Researcher: An arginine juts from the end of a helix on our target, an HPr family phosphocarrier protein from Eubacteriales, and an antibody Fv sits against it.

Target: MIKTQVDLRNHNIIGRERAALIASTASRFQSTLTLERDGIVLNLKSMIGLLSQTIPKDGQIWVVADGVDEKDATEAVMKVLQL

Starting Fv: VH: EVQLVESGGGLIQPGGSLRLSCVVSGFTISSYIMSWIRQAPGKGLEWVSVIWIDGYTEYADSVKGRFTISRDSSQNTLYLQMNSLRAEDTAVYYCARRAGSRLAWGQGTLVTVSS VL: DIQMTQSPSPLSASVGDRVTITCQASQDILNYLNWYQQKPGKAPKLLIHDASKLEAGVPSRFSGSGSGTDFTFTISSLQPEDIATYYCQQNLWVRVTFGGGTKVEIK

Computed backbone of the complex, before any changes:
Amino acid sequence: MIKTQVDLRNHNIIGRERAALIASTASRFQSTLTLERDGIVLNLKSMIGLLSQTIPKDGQIWVVADGVDEKDATEAVMKVLQL
Amino acid sequence: EVQLVESGGGLIQPGGSLRLSCVVSGFTISSYIMSWIRQAPGKGLEWVSVIWIDGYTEYADSVKGRFTISRDSSQNTLYLQMNSLRAEDTAVYYCARRAGSRLAWGQGTLVTVSS
Amino acid sequence: DIQMTQSPSPLSASVGDRVTITCQASQDILNYLNWYQQKPGKAPKLLIHDASKLEAGVPSRFSGSGSGTDFTFTISSLQPEDIATYYCQQNLWVRVTFGGGTKVEIK
């Protein structure tokens, strides 16, 4: 399991285009991939989840990857989250 | 062994409706992103529709409002309901599964829309 | 949508020739580009994924390179069985898009 801090304060809310990019990228990997803050867990592979939930950006936010390809998954998802 | 088998194609008049089916084996359909891709005779490949693992759907602008993608996990089957068919919808329709960076394809089913 | 521009189309070459097909994406797609071979009456067959990675069982005369917006597919020595139409496909987005195809013929 890899847990990596990410700063999203300079990014817009997750709209349909950005959600599609994030979910498309996350879905390439076998690992579970979540964005987490203070007990809020957002599945990075779920379009419905990404479009329906808001994570406040003014705290510590983490990408959590767990699986056989967790290193590659983390690298890929971190890149698209910070676009 | 992963297999995708499309059916339901045929000759139909403009304005008609058809439902395509894709029976899959070797995997659980609800565990993968599934798509329809078409190829008009002598032309290139065009994405038509997708259903995400969570059930979210998307459509090409050319078919939006006329086509509906769905799946039935108990039958391991993907569907494409095609309404208000037009001549430009004439194509071989492929069912595709996304796994990682790869698409697995069926052999396709021909839809011909002609007066 | 990401437009994929493929050239040349068509292409005529002799057995043994080096064949090069290029593909341009309208936006940066990283290395998320696939190459397919399609023979008449058949579904497309994946040859290369992620720009340069050969699928198992694909002959080593096929290769791919590139990243960002510019990609190249090469057949190092064209064989008679390589007569087909070749397509590039971006795979960054789930709404995949394809190049227009390059029909490779033996002259």

Numbering runs sequentially along each chain. What surrounds that arginine?

Modeller: It is Arg28, and it meets VL Tyr32, Asp50 and Asn91. Further along the target, VH Trp52 covers Ala20, Ala23, Ser24 and Met47, while VH Asp54 and Tyr56 lie against the stretch from Ser46 to Leu51. Every structure and change in binding here comes from computation, with nothing measured at the bench.

Researcher: What does VH Gly100→Val + VL Arg95→Tyr do?

Modeller: The mutant is predicted to bind more weakly. VH position 100 only grazes the target's Arg28 either way, and VL position 95 has no lasting contact, so the contacts leave the loss unexplained. The starting Fv remains the parent sequence.

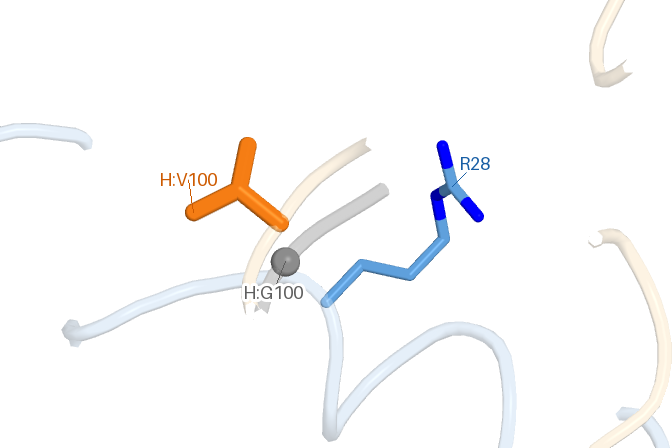
VH Gly100→Val beside Arg28, with the old side chain gray, the new one orange and target residues blue. Each close-up shows one of several predicted models, with close polar atoms joined by dashes; the text counts only contacts that most of the models share.

Researcher: And VH Trp52→Phe + VH Glu58→Asp + VL Asn91→Asp + VL Val94→Glu?

Modeller: These are predicted to be beneficial, and become the parent sequence. VL Asp91 keeps the backbone hydrogen bond to the target's Arg28 and adds a salt bridge, while VH Asp58 forms one with Arg16. VH Phe52 covers the same patch as tryptophan, and VH Ile33 and Ile53 now reach Ser27. Against that, VL Glu94 only brushes Ser24, which also loses hydrogen bonds from VH Arg98 and VL Leu92. Pairing acids with arginines plausibly helps, but no substitution is isolated.

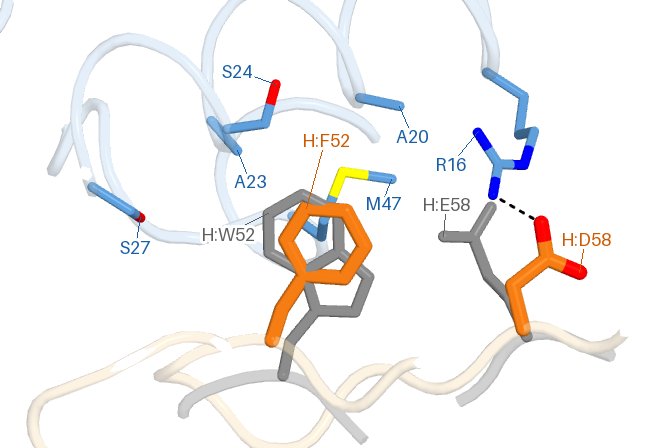
VH Trp52→Phe + VH Glu58→Asp, with target Arg16, Ala20, Ala23, Ser24, Ser27 and Met47.

Researcher: How about VH Tyr32→Met + VH Phe52→Leu + VH Ser101→Glu + VL Asp91→Phe?

Modeller: Predicted binding is far weaker, with no reliable placement of the Fv. VH Tyr32 and Ser101 are marginal contacts in the parent sequence, so the likelier causes are losing the ring over the target's Met47 and the charge that pairs with Arg28.

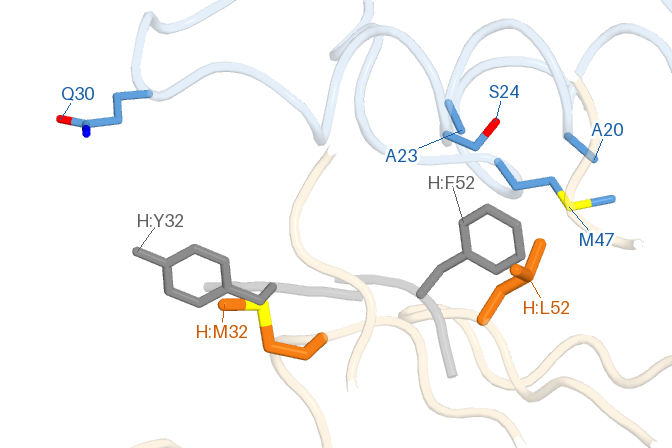
VH Phe52→Leu + VH Tyr32→Met, with target Ala20, Ala23, Ser24, Gln30 and Met47.

Researcher: What of VH Phe52→Tyr + VH Asp58→Arg + VL Asp91→Glu?

Modeller: The set is predicted to be strongly deleterious, and the docking becomes uncertain. VH Arg58 would put a positive charge where aspartate pairs with the target's Arg16. The other changes look conservative, but an added hydroxyl or a longer acid may also fit poorly.

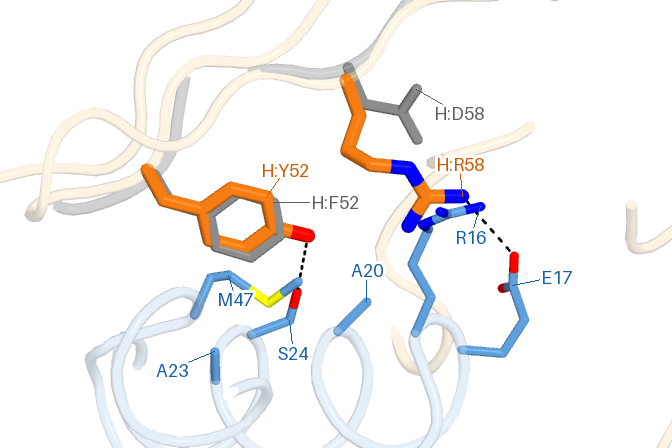
VH Phe52→Tyr + VH Asp58→Arg, with target Arg16, Glu17, Ala20, Ala23, Ser24 and Met47.

Researcher: Take VH Asp54→Val + VH Arg98→Ile + VH Gly100→Gln.

Modeller: That mutant is predicted to bind much more weakly, and no dependable complex emerges. In the parent sequence, VH Asp54 hydrogen-bonds to the target's Ser46 and the backbone of Met47 and Ile48, which valine's side chain cannot do. VH Gly100 bonds to Arg28 through its backbone and may need to stay small. Removing VH Arg98's positive charge near Arg28 does not rescue the set.

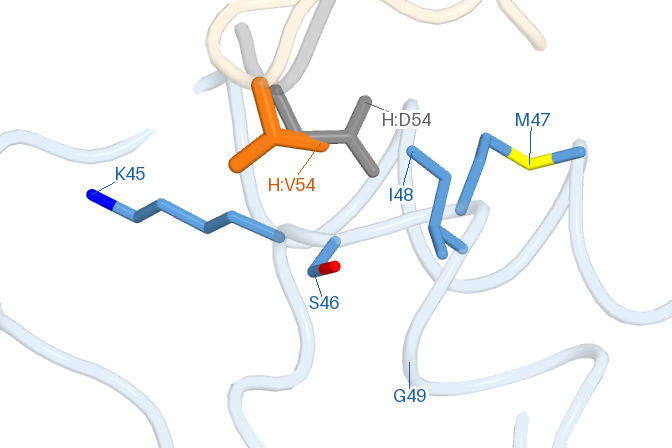
VH Asp54→Val laid onto the parent sequence's pose, with target Lys45 through Gly49.

Researcher: What happens with VH Asp58→Trp + VL Leu92→Trp?

Modeller: The pair is predicted to be highly deleterious. VH Trp58 rests on the target's Arg16, Glu17 and Ala20 but gives up the salt bridge, and VH Lys64 brings a like charge near Arg16. VL Trp92 keeps Leu21 and reaches Leu83, but loses a backbone hydrogen bond to Arg28. VH Ile33 and Phe52 slip off Ser24, and Ile53 off Ser27, suggesting that the bulk displaces the central packing.

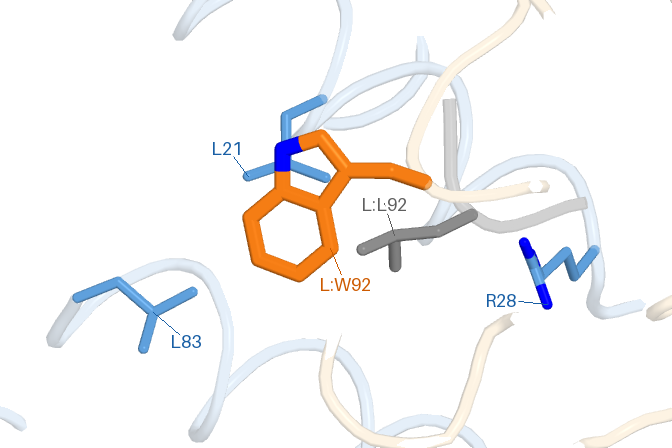
VL Leu92→Trp, with target Leu21, Arg28 and Leu83.

Researcher: And VH Tyr32→Phe + VH Ile53→Leu?

Modeller: Weaker binding is predicted. VH Phe32 loses tyrosine's faint touch on the target's Gln30, and Leu53 merely skims Ser27 and Lys45, where isoleucine sits against Ser27. Isoleucine's branching close to the backbone may suit that spot better.

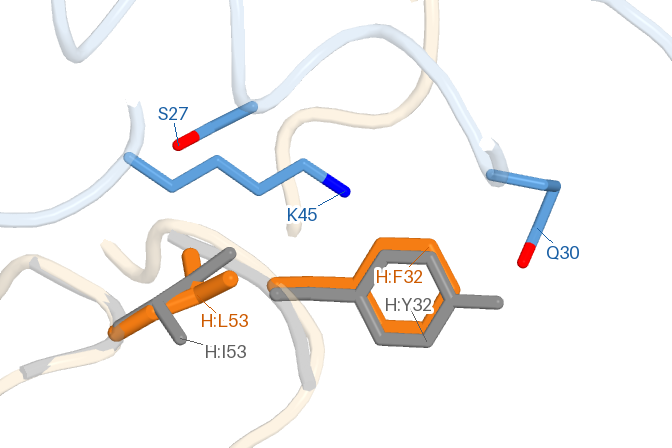
VH Ile53→Leu + VH Tyr32→Phe, with target Ser27, Gln30 and Lys45.

Researcher: Where does VH Phe52→Ala + VL Asp91→Ser land?

Modeller: It is predicted to bind far more weakly, without a trustworthy binding mode. Alanine would leave a gap over the target's Ala20, Ala23 and Met47, and serine cannot form a salt bridge with Arg28. Either loss could be responsible.

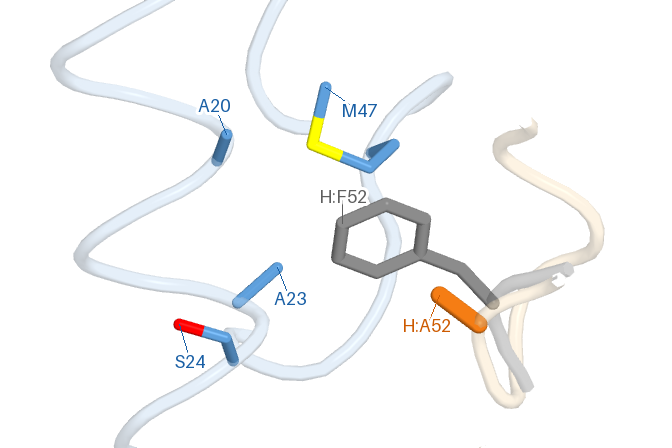
VH Phe52→Ala laid onto the parent sequence's pose, with target Ala20, Ala23, Ser24 and Met47.

Researcher: What about VH Tyr56→Asp + VH Gly100→Phe?

Modeller: The predicted effect is severely deleterious, leaving the Fv's position unresolved. VH Tyr56 lies on the target's Met47 and Leu51, a greasy surface ill suited to a short acid. Phenylalanine could also crowd the place where VH Gly100 meets Arg28.

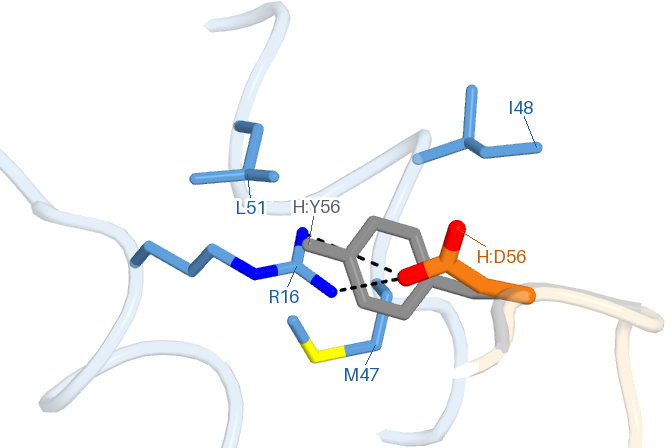
VH Tyr56→Asp, with target Arg16, Met47, Ile48 and Leu51.

Researcher: How does VL Asn31→Lys + VL Glu94→Val fare?

Modeller: This mutant is predicted to bind more tightly and takes over as the parent sequence. The restored VL Val94 nestles against the target's Ser24, which glutamate only brushes. VL position 31 makes no stable contact either way, though an indirect contribution from lysine remains possible.

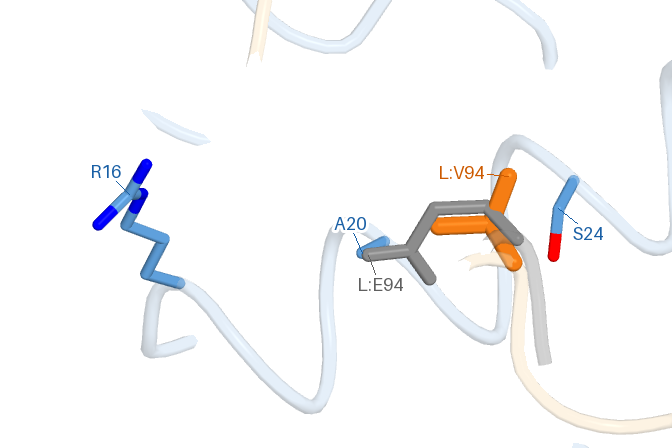
VL Glu94→Val, with target Arg16, Ala20 and Ser24.

Researcher: And VH Ile33→Gln + VH Asp54→Met + VH Gly100→Ser + VL Leu92→Glu?

Modeller: Much weaker binding is predicted, and the Fv finds no convincing seat. Polar groups replace VH Ile33 on the target's Ser24 and Ser27, and VL Leu92 on Leu21. Methionine cannot reproduce VH Asp54's hydrogen bonds around Ser46, and serine may disturb the loop at Arg28. The blame cannot be divided.

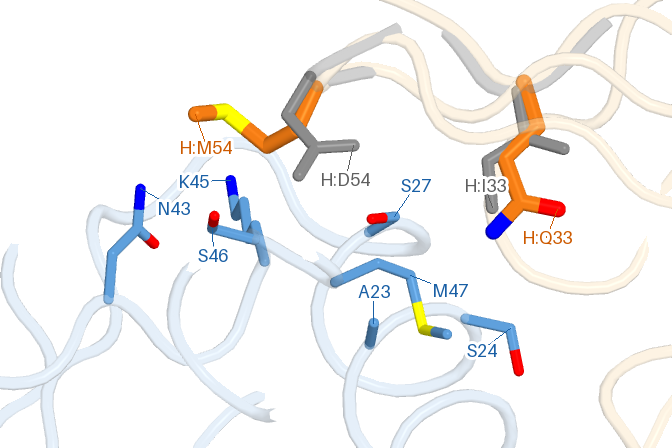
VH Asp54→Met + VH Ile33→Gln laid onto the parent sequence's pose, with target Ser24, Ser27, Ser46 and Met47.

Researcher: What comes of VH Phe52→Trp + VH Arg98→Lys + VL Lys31→Ser + VL Asp91→Asn?

Modeller: Together they are predicted to be strongly deleterious. VL Asn91 keeps the backbone hydrogen bond to the target's Arg28 but loses the salt bridge, although VL Asp50 gains one. VH Lys98 still puts positive charge nearby, and VL Ser31 stays clear of the target. VH Trp52 covers the usual patch, but Ile33 and Ile53 leave Ser27. That reverses their earlier gain, hinting that Phe52, VL Asp91 or both allow a closer fit.

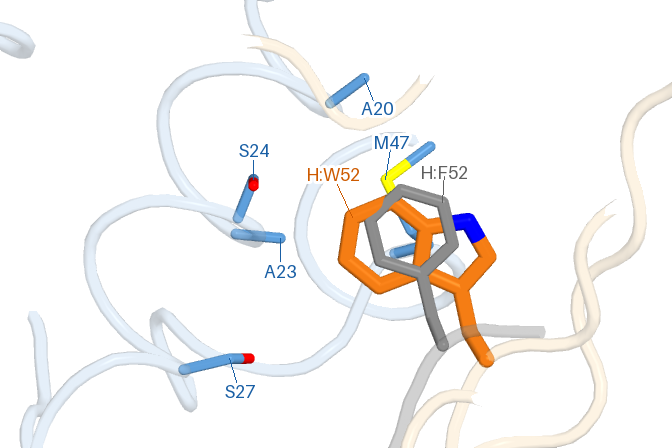
VH Phe52→Trp, with target Ala20, Ala23, Ser24, Ser27 and Met47.

Researcher: Consider VL Ile29→Val + VL Val94→Glu.

Modeller: The mutant is predicted to bind more weakly. VL Glu94 leans on the target's Ala20 in place of valine's contact with Ser24. VL position 29 has no persistent contact, so any effect there is probably indirect.

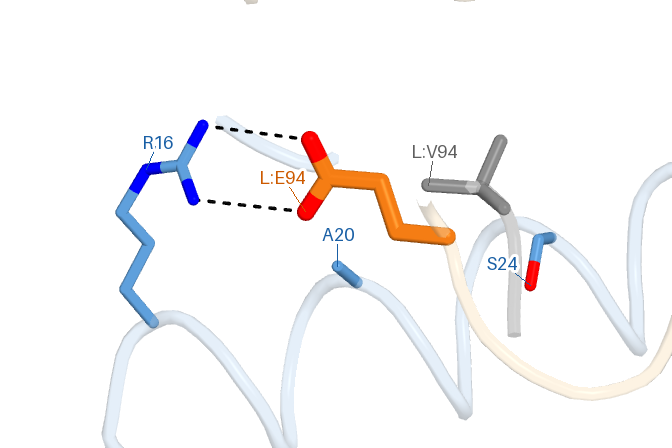
VL Val94→Glu, with target Arg16, Ala20 and Ser24.

Researcher: And VL Glu55→Gln + VL Val94→Glu + VL Arg95→Pro?

Modeller: This combination is predicted to be beneficial and becomes the parent sequence. VL Glu94 now lies against both Ala20 and Ser24 of the target, so its value seems to depend on its neighbours. VL Pro95 removes a positive charge near Arg16 and may reshape the loop, while Gln55 makes no lasting contact. At Arg28, VH Ala99 settles in and VH Arg98's like charge withdraws, though VH Gly100's hydrogen bonds go. Reduced repulsion is a plausible contributor.

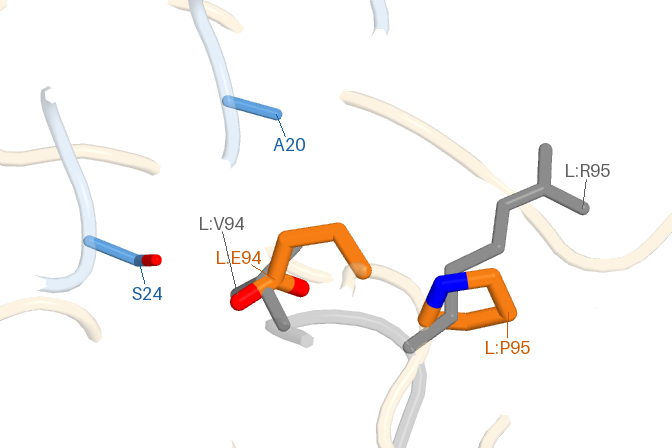
VL Val94→Glu + VL Arg95→Pro, with target Ala20 and Ser24.

Researcher: What about VH Phe52→Leu + VH Tyr56→His + VH Gly100→Asp + VL Leu92→Thr?

Modeller: Binding is predicted to be far weaker, with no credible arrangement of the complex. Smaller side chains replace VH Phe52 on the target's Met47, VL Leu92 on Leu21, and VH Tyr56, which covers Met47, Ile48 and Leu51 and hydrogen-bonds to Arg16. An acid at VH position 100, beside Arg28, does not compensate.

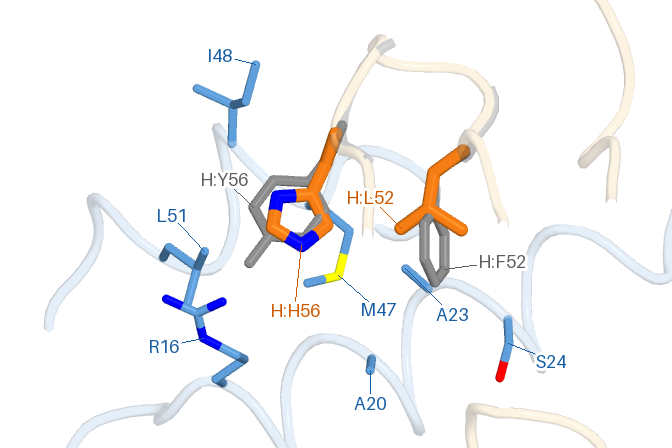
VH Phe52→Leu + VH Tyr56→His laid onto the parent sequence's pose, with target Arg16, Ala20, Ser24, Met47, Ile48 and Leu51.

Researcher: Which design comes out best overall?

Modeller: The one carrying VH Trp52→Phe + VH Glu58→Asp + VL Asn31→Lys + VL Glu55→Gln + VL Asn91→Asp + VL Val94→Glu + VL Arg95→Pro. It is predicted to bind far more tightly than the start, with a confidently modelled interface.

Its sequence: VH: EVQLVESGGGLIQPGGSLRLSCVVSGFTISSYIMSWIRQAPGKGLEWVSVIFIDGYTDYADSVKGRFTISRDSSQNTLYLQMNSLRAEDTAVYYCARRAGSRLAWGQGTLVTVSS VL: DIQMTQSPSPLSASVGDRVTITCQASQDILKYLNWYQQKPGKAPKLLIHDASKLQAGVPSRFSGSGSGTDFTFTISSLQPEDIATYYCQQDLWEPVTFGGGTKVEIK

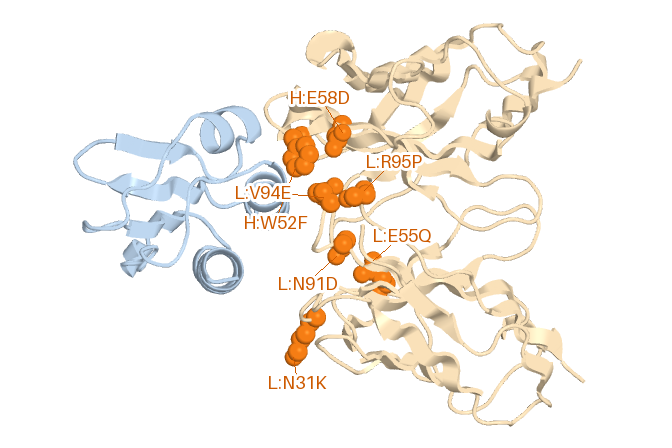
The whole final complex, target pale blue and Fv pale orange, with side chains that differ from the start as orange spheres.

Researcher: So what does this target want from a binder?

Modeller: The predictions favor acids around its Arg28, at VL Asp50 and Asp91, with VL Tyr32 packed alongside. They favor aromatic rings at VH Phe52 and Tyr56 over the surface around Met47, and a hydrogen-bond acceptor, VH Asp54, at Ser46 and the adjoining backbone. VH Ile33 and Ile53 suit Ser27, and VL Leu92 and Trp93 suit Leu21. VL position 94 takes valine or glutamate depending on context, apparently doing best when it rests on Ser24. VH Asp58 is retained, though its salt bridge to Arg16 is absent from the final interface.

Since the substitutions all come in groups, the cautions are inferences: avoid positive charge facing Arg16 or Arg28, smaller or charged replacements for the hydrophobic contacts, and extra bulk at VH positions 58 and 100 or VL position 92.